Scientist: A phenylalanine on a short helix stands out in this site, with a valine beside it and a proline nearby. The target is a DUF302 domain-containing protein from Sulfurimonas sp.

Target sequence: MIYKIITDTPIQTVKDEMMAHAKEAGFGVLGTYEFQKILQSKGMDLNQEITGYELCSPKAAQDVMNELPEMSVFLPCRISVYEENGKTVLSTVNINDVMPTIDASQDFKEHMNSVYTKFVSIMKSWN

Starting minibinder sequence: SSPFKNYNIEQLKALIEYTEGKVFILKYLLKEDDDKDKRKAKKFFIKAIKKVIPKLKKQLAEKEAAQN

Here is the predicted structure of the unmutated complex.
Amino acid sequence: MIYKIITDTPIQTVKDEMMAHAKEAGFGVLGTYEFQKILQSKGMDLNQEITGYELCSPKAAQDVMNELPEMSVFLPCRISVYEENGKTVLSTVNINDVMPTIDASQDFKEHMNSVYTKFVSIMKSWN
Amino acid sequence: SSPFKNYNIEQLKALIEYTEGKVFILKYLLKEDDDKDKRKAKKFFIKAIKKVIPKLKKQLAEKEAAQN
């Protein structure tokens, strides 16, 4: 369900470099948010600070939704960033757990895997 | 035909919750963003996702009814 990358790179360095690495992979950062602040605004609390990044490759999003508009439920792509056990964690939905459940052509699934590989390359930038 | 037609009740409930959360986050981000292209992209995604949510809920209701 969840794909994780763990790095010794300090979390602030990861955050400072996220936009540049996303751009290199063909993704724009549509927005950044702090989950703790959102939950606090709803009267809830979160024990851990988690930063979310909403990322978009416009061409890839167009291609995906032109073939299967329902795939919009997974868009834009999210990376969550937080600290755990003194290390920085980057996490996202594991597409390898999702694609076998999707009723779609093999060609579509191969295209989605290609886009996902570029997306994961962002997460691997600090290894 | 839905790419999620083989999802069971548990999977559909999880997908609906995830999808509603996605809309909430995108709306939250719209409040603070003044970049024209980013705002346009977020509105586009919200509109597209909101067309899908009712279809998922209908599918869930049909599967729950068939369970009886």

How do the two fit together?

Colleague: Every structure and binding effect we discuss is computed, not measured. That phenylalanine is target F74, in a hydrophobic patch covered by the binder's opening loop and first helix. The same helix reaches target Y33 and E54, while the second lies across target L30, M65 and S72. Each round alters the parent, the best design so far.

Scientist: What happens with P3V and Y28I?

Colleague: Binder P3, in the loop, touches target E70 and shares a backbone hydrogen bond with D103. Binder Y28, in the first helix, rests on target Y33 and I38. The pair is predicted to weaken binding. V3 adds contacts, but I28 loses target Y33, and that lost aromatic packing may outweigh them.

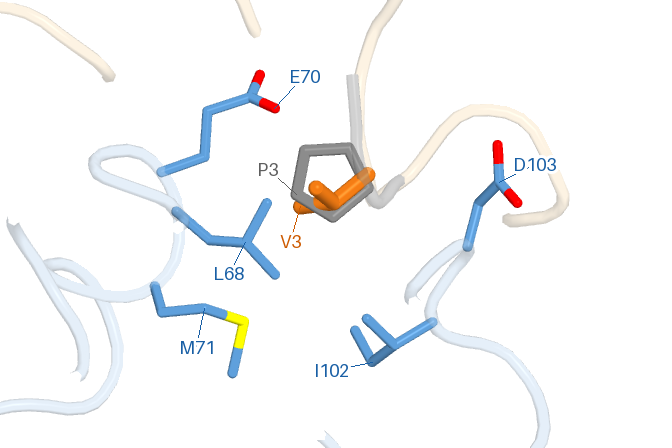
P3V beside target L68, E70 and D103, with the old side chain gray, the new one orange and target residues blue. Each close-up shows one of several predicted models, with close polar atoms joined by dashes; a bond that most other predictions lack is treated as absent in the text.

Scientist: And I49E with L56F, in the second helix?

Colleague: Binder I49 sits against target S72, and L56 grazes target V73. This is a large predicted loss, with no reliable placement of the binder. A carboxylate may be unwelcome near backbone carbonyls, but either replacement could be responsible.

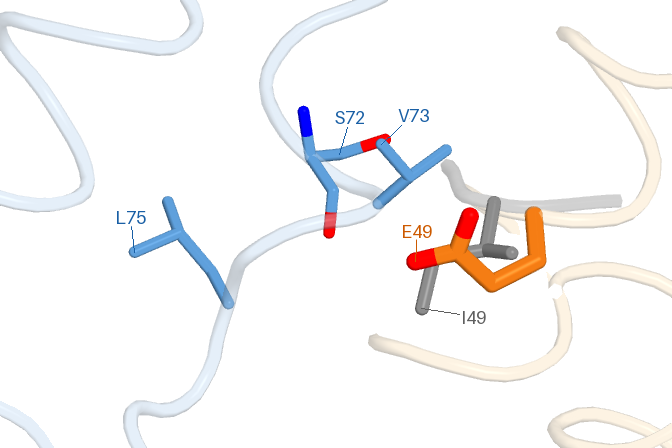
I49E with target S72, V73 and L75.

Scientist: What about K22Y and K38Y?

Colleague: Binder K22, in the first helix, forms a salt bridge with target E54, touches L75 and hydrogen-bonds to the P76 backbone. Binder K38, in the second, touches target L30 and bonds to the V29 backbone. The variant scores far below the parent. Its binding arrangement is too uncertain to distinguish lost polar bonds from crowding by the rings.

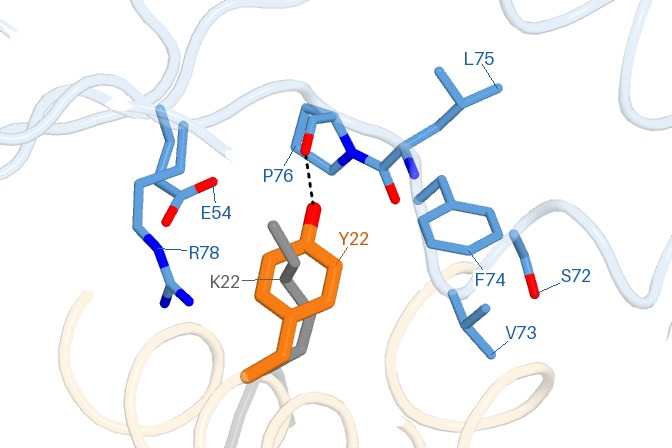
K22Y among target E54, L75, P76 and R78.

Scientist: Suppose K22N comes with L26F?

Colleague: Binder L26 lies a turn beyond K22, and both contact target P76. The result is expected to be a much weaker binder. No dependable complex emerges, so crowding of that proline by phenylalanine is only a guess.

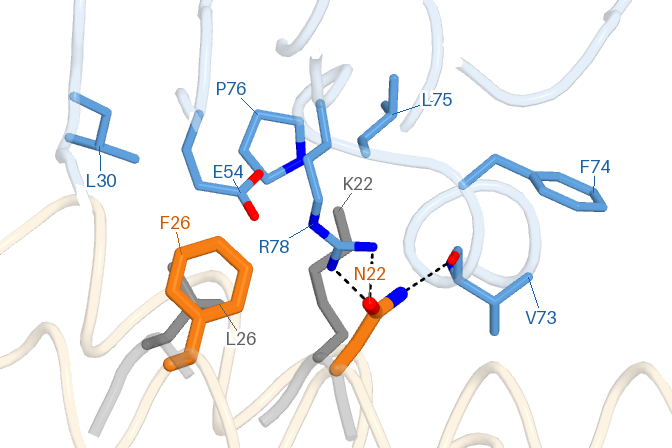
K22N and L26F near target E54, P76 and R78.

Scientist: How do F24W and L29E fare?

Colleague: In the first helix, F24 leans on target I38 and K42, and L29 covers target G31, Y33 and E54. Together they are predicted to be harmful. W24 keeps both partners, but E29 retains only Y33, and binder K22 loses its salt bridge. An acid near target E54 probably repels it.

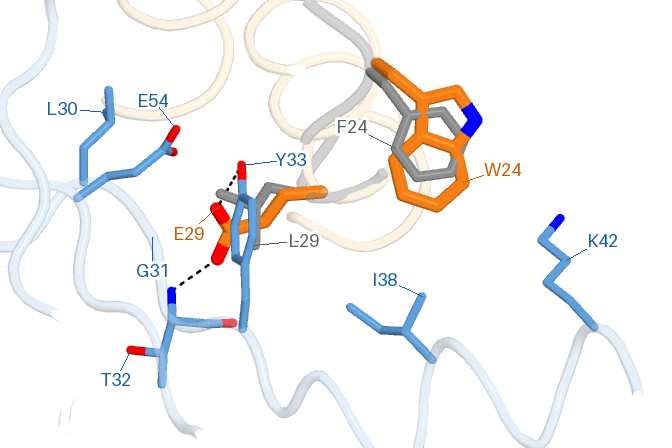
L29E and F24W with target Y33, I38, K42 and E54.

Scientist: What comes of Y7F with I49K?

Colleague: Binder Y7, in the loop, touches and hydrogen-bonds to target T101, while I49 meets target S72. This pair is predicted to strengthen binding and becomes the parent. F7 gives up the hydrogen bond but touches target T101 and I102. K49 contacts target V73 and bonds to the backbone of S72 and L75. Its amine plausibly suits the carbonyls exposed at that helix's end, though either replacement may contribute.

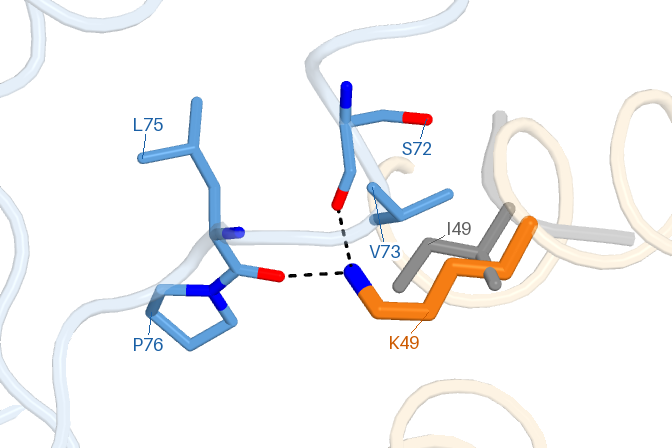
I49K beside target S72, V73, L75 and P76.

Scientist: From there, K22R and K49L?

Colleague: Binder K22 still bonds to target E54 and P76, close to the positive R78, and K49 has its backbone bonds. The variant scores below the parent. R22 preserves its bonds and presses against target R78, while L49 touches target S72 and V73 without bonding. Losing the amine is a likely cost, and like charges may add to it.

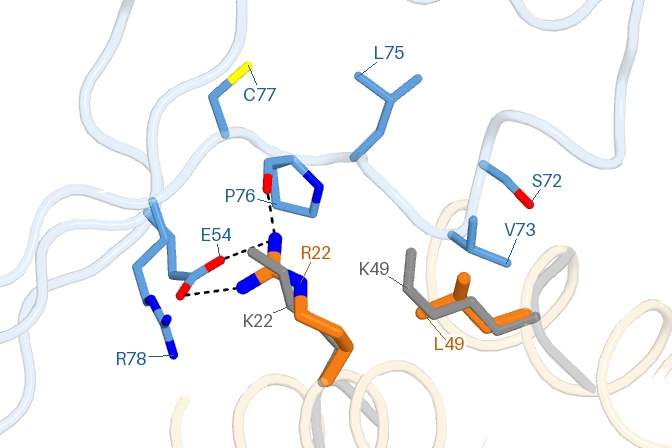
K22R and K49L with target E54, S72, V73 and R78.

Scientist: What do F7V and F45L do?

Colleague: Binder F7 contacts target T101 and I102. Binder F45, in the second helix, nestles among target L30, C56, M65, L75 and P76. The outcome is a predicted loss. V7 hardly reaches T101, and L45 keeps only M65 and P76, so both probably leave hydrophobic space unfilled.

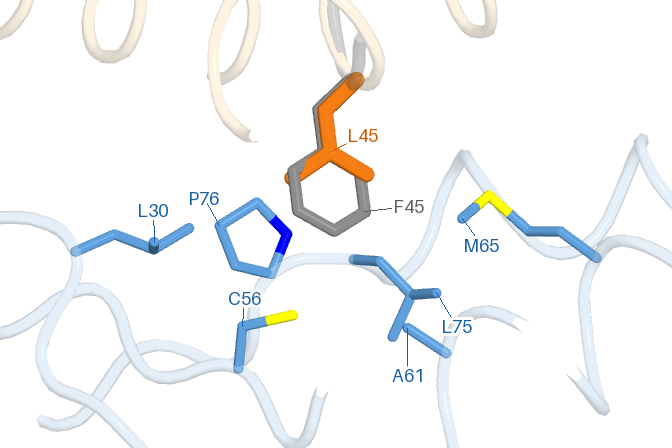
F45L among target L30, C56, M65, L75 and P76.

Scientist: And F24I with V52I?

Colleague: Binder F24 lies on target I38 and K42, and V52, in the second helix, on target E70 and V73. The pair is predicted to be harmless but no improvement, so the parent stays. I52 keeps both neighbors while I24 nearly loses contact, suggesting that this ring is dispensable.

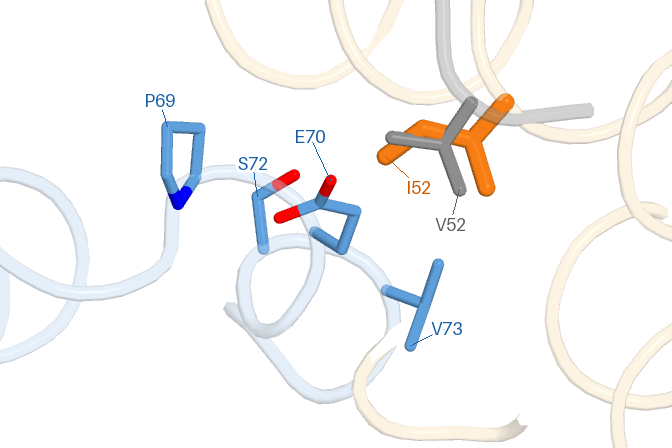
V52I near target E70, S72 and V73.

Scientist: What about K22G with K42Y?

Colleague: Binder K22 bridges to target E54 and bonds to P76, beside R78. The binder's own K42, in the second helix, touches target L30 and bonds to its backbone. This is a predicted gain, and both replacements carry forward. Y42 keeps those L30 contacts, G22 makes almost none, and binder Y18 now reaches target R78. Removing a positive charge near R78 may repay the lost salt bridge. However, tyrosine and asparagine also remove it in variants that fare badly, so small size or the accompanying replacement may matter.

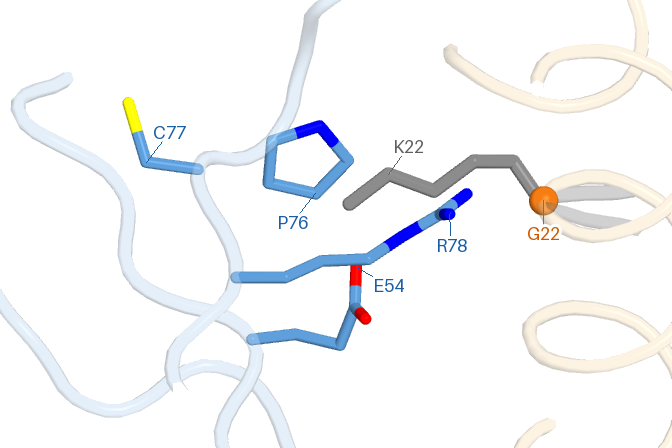
K22G with target E54, P76 and R78.

Scientist: How about I25R and L29M, in the first helix?

Colleague: Binder I25 touches target Y33 and E54, and L29 now covers target G31 and Y33. These replacements are predicted to weaken binding. R25 gains a salt bridge to target E54 and M29 keeps its neighbors, but binder Y18 loses target F74 and R78. The arginine also approaches R78, so repulsion may offset the bridge.

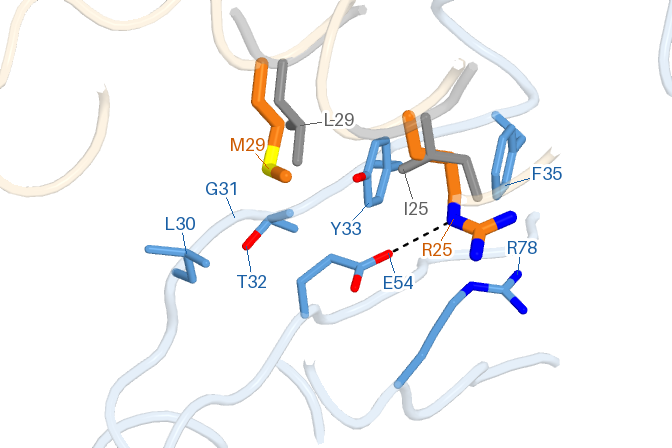
I25R and L29M beside target Y33, F35, E54 and R78.

Scientist: And L15Y with I25Y?

Colleague: Binder L15, earlier in that helix, rests on target V73 and F74, with I25 against target Y33 and E54. The design scores below the parent. Y15 adds target V98, and Y25 trades target E54 for F35, but binder Y18 again loses F74 and R78. The larger rings may displace neighboring packing.

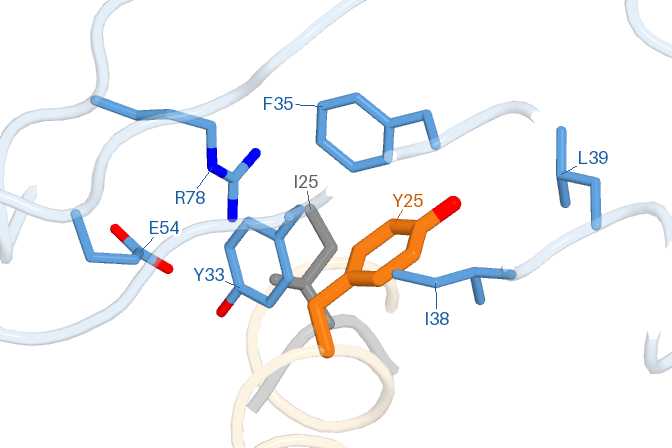
I25Y with target Y33, F35 and E54.

Scientist: What follows from Y18K and L29A?

Colleague: Binder Y18, in the first helix, spans target F74, R78 and V93, while L29 meets target G31 and Y33. This variant is expected to be a weaker binder. K18 keeps only F74, and A29 only Y33, so reduced coverage is the likely cause.

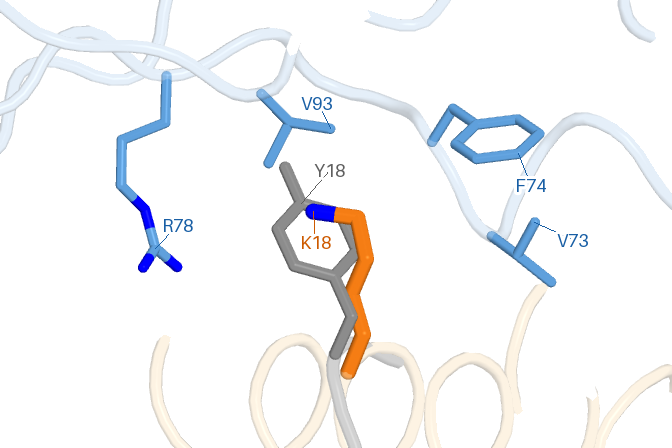
Y18K near target F74, R78 and V93.

Scientist: What about F4L and Q11L?

Colleague: Binder F4, in the loop, contacts target E70, M71, V73, F74 and I102. Binder Q11, in the first helix, only brushes target V98 and T101. The variant scores about level with the parent, which stays. L4 retains just E70, while L11 finds target M1. That may compensate, but the contacts don't clearly explain the tie.

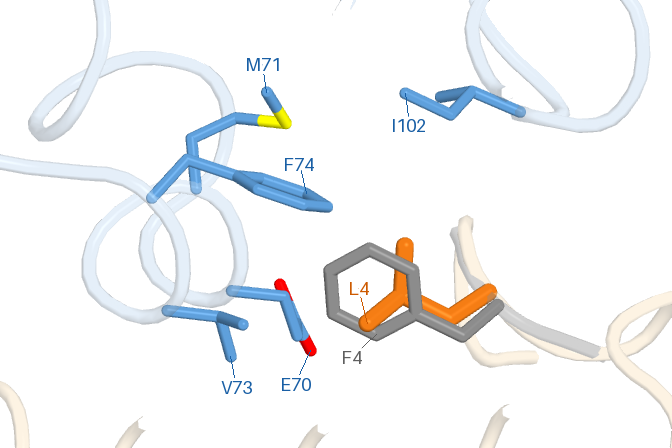
F4L among target E70, M71, V73, F74 and I102.

Scientist: And Y28W with L29V?

Colleague: Both old residues touch target Y33, with Y28 also on target I38 and L29 on target G31. The predicted loss is large. W28 leaves Y33 to lie against target K37, I38 and S41, and V29 loses G31. Valine is shorter and less suited to helices than leucine, which may compound the ring's shift.

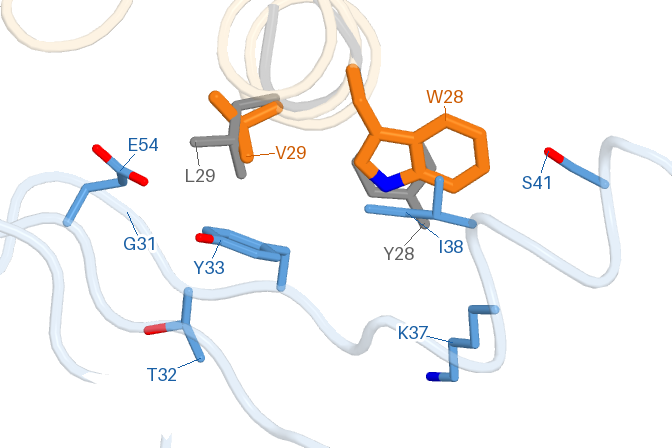
Y28W and L29V with target G31, Y33, K37, I38 and S41.

Scientist: What if L29V accompanies F4N?

Colleague: Binder F4 occupies the patch around target F74, and L29 covers target G31 and Y33. This scores far below the parent, with no trustworthy bound structure. Asparagine probably suits that oily patch poorly, though L29V is also suspect, being shared with the previous round.

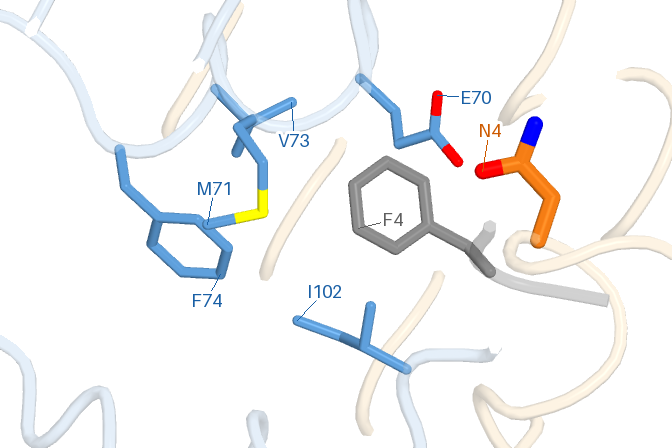
F4N beside target M71, V73, F74 and I102.

Scientist: How do Y28E and Y42N compare?

Colleague: Binder Y28 lies against target Y33 and I38, and Y42 touches and bonds to target L30. The pair is predicted to be harmful. E28 gains a salt bridge with target K42 but loses Y33, and N42 scarcely reaches L30. The charge pair apparently cannot replace the packing of two rings.

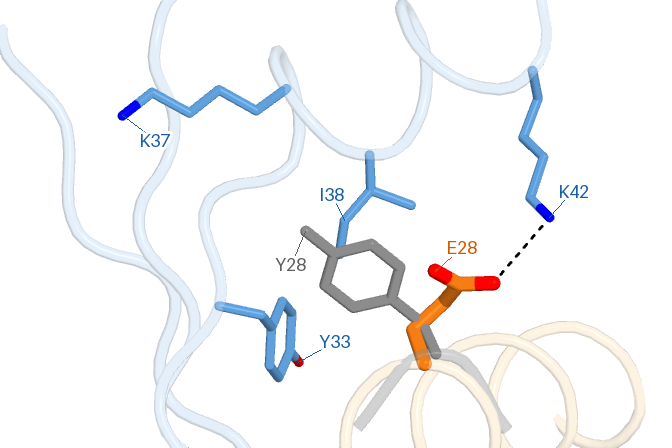
Y28E with target Y33, I38 and K42.

Scientist: And A48Q with K49W?

Colleague: Binder A48, in the second helix, skims target M65 and S72, while K49 bonds to the backbone of target S72, V73 and L75. The change is predicted to weaken binding. Q48 remains peripheral, and W49 keeps the bonds except that to V73. Binder Y18 and Y28 lose target F74 and Y33 respectively, so the added bulk may shift the binder.

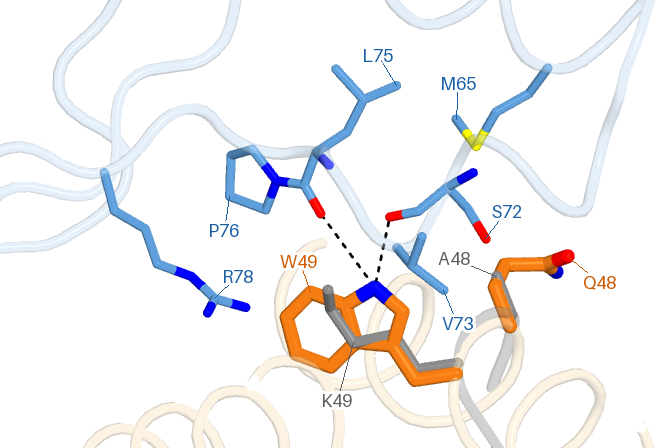
K49W and A48Q near target M65, S72, V73 and L75.

Scientist: Which design comes out best overall?

Colleague: The one carrying Y7F, K22G, K42Y and I49K, which is expected to be a much stronger binder than the start and has a confidently modelled interface.

Its sequence: SSPFKNFNIEQLKALIEYTEGGVFILKYLLKEDDDKDKRKAYKFFIKAKKKVIPKLKKQLAEKEAAQN

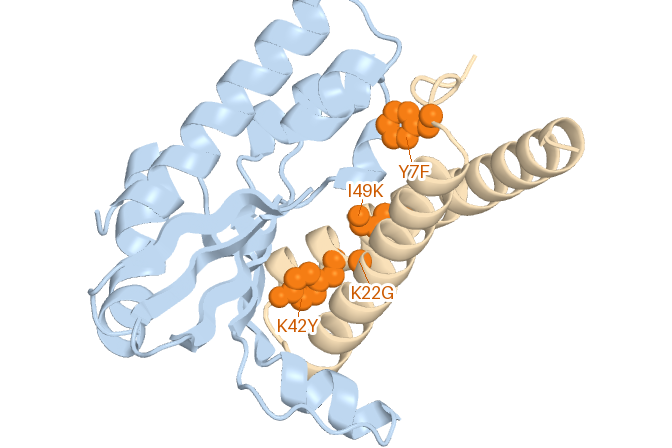
The whole final complex, with the target pale blue, the binder pale orange and side chains that differ from the start as orange spheres.

Scientist: So what does this target want from a binder?

Colleague: The predictions favor broad hydrophobic coverage with a well-placed hydrogen-bond donor, although paired replacements make each position's role an inference. On the binder, that means phenylalanine at 45 for the pocket between target L30 and P76, tyrosine at 18 over target F74, and isoleucine at 25, tyrosine at 28 and leucine at 29 around target Y33. They also favor phenylalanine at 7 together with lysine at 49, whose amine meets the target backbone, and glycine at 22 together with tyrosine at 42. Binder position 4 seems best kept hydrophobic, while 24 and 52 tolerate isoleucine.

On the binder, they disfavor acids at 28, 29 or 49, smaller side chains at 29 or 45, and extra bulk at 25, 28 or 49. A new salt bridge is not expected to rescue a design that gives up packing on target Y33 or F74.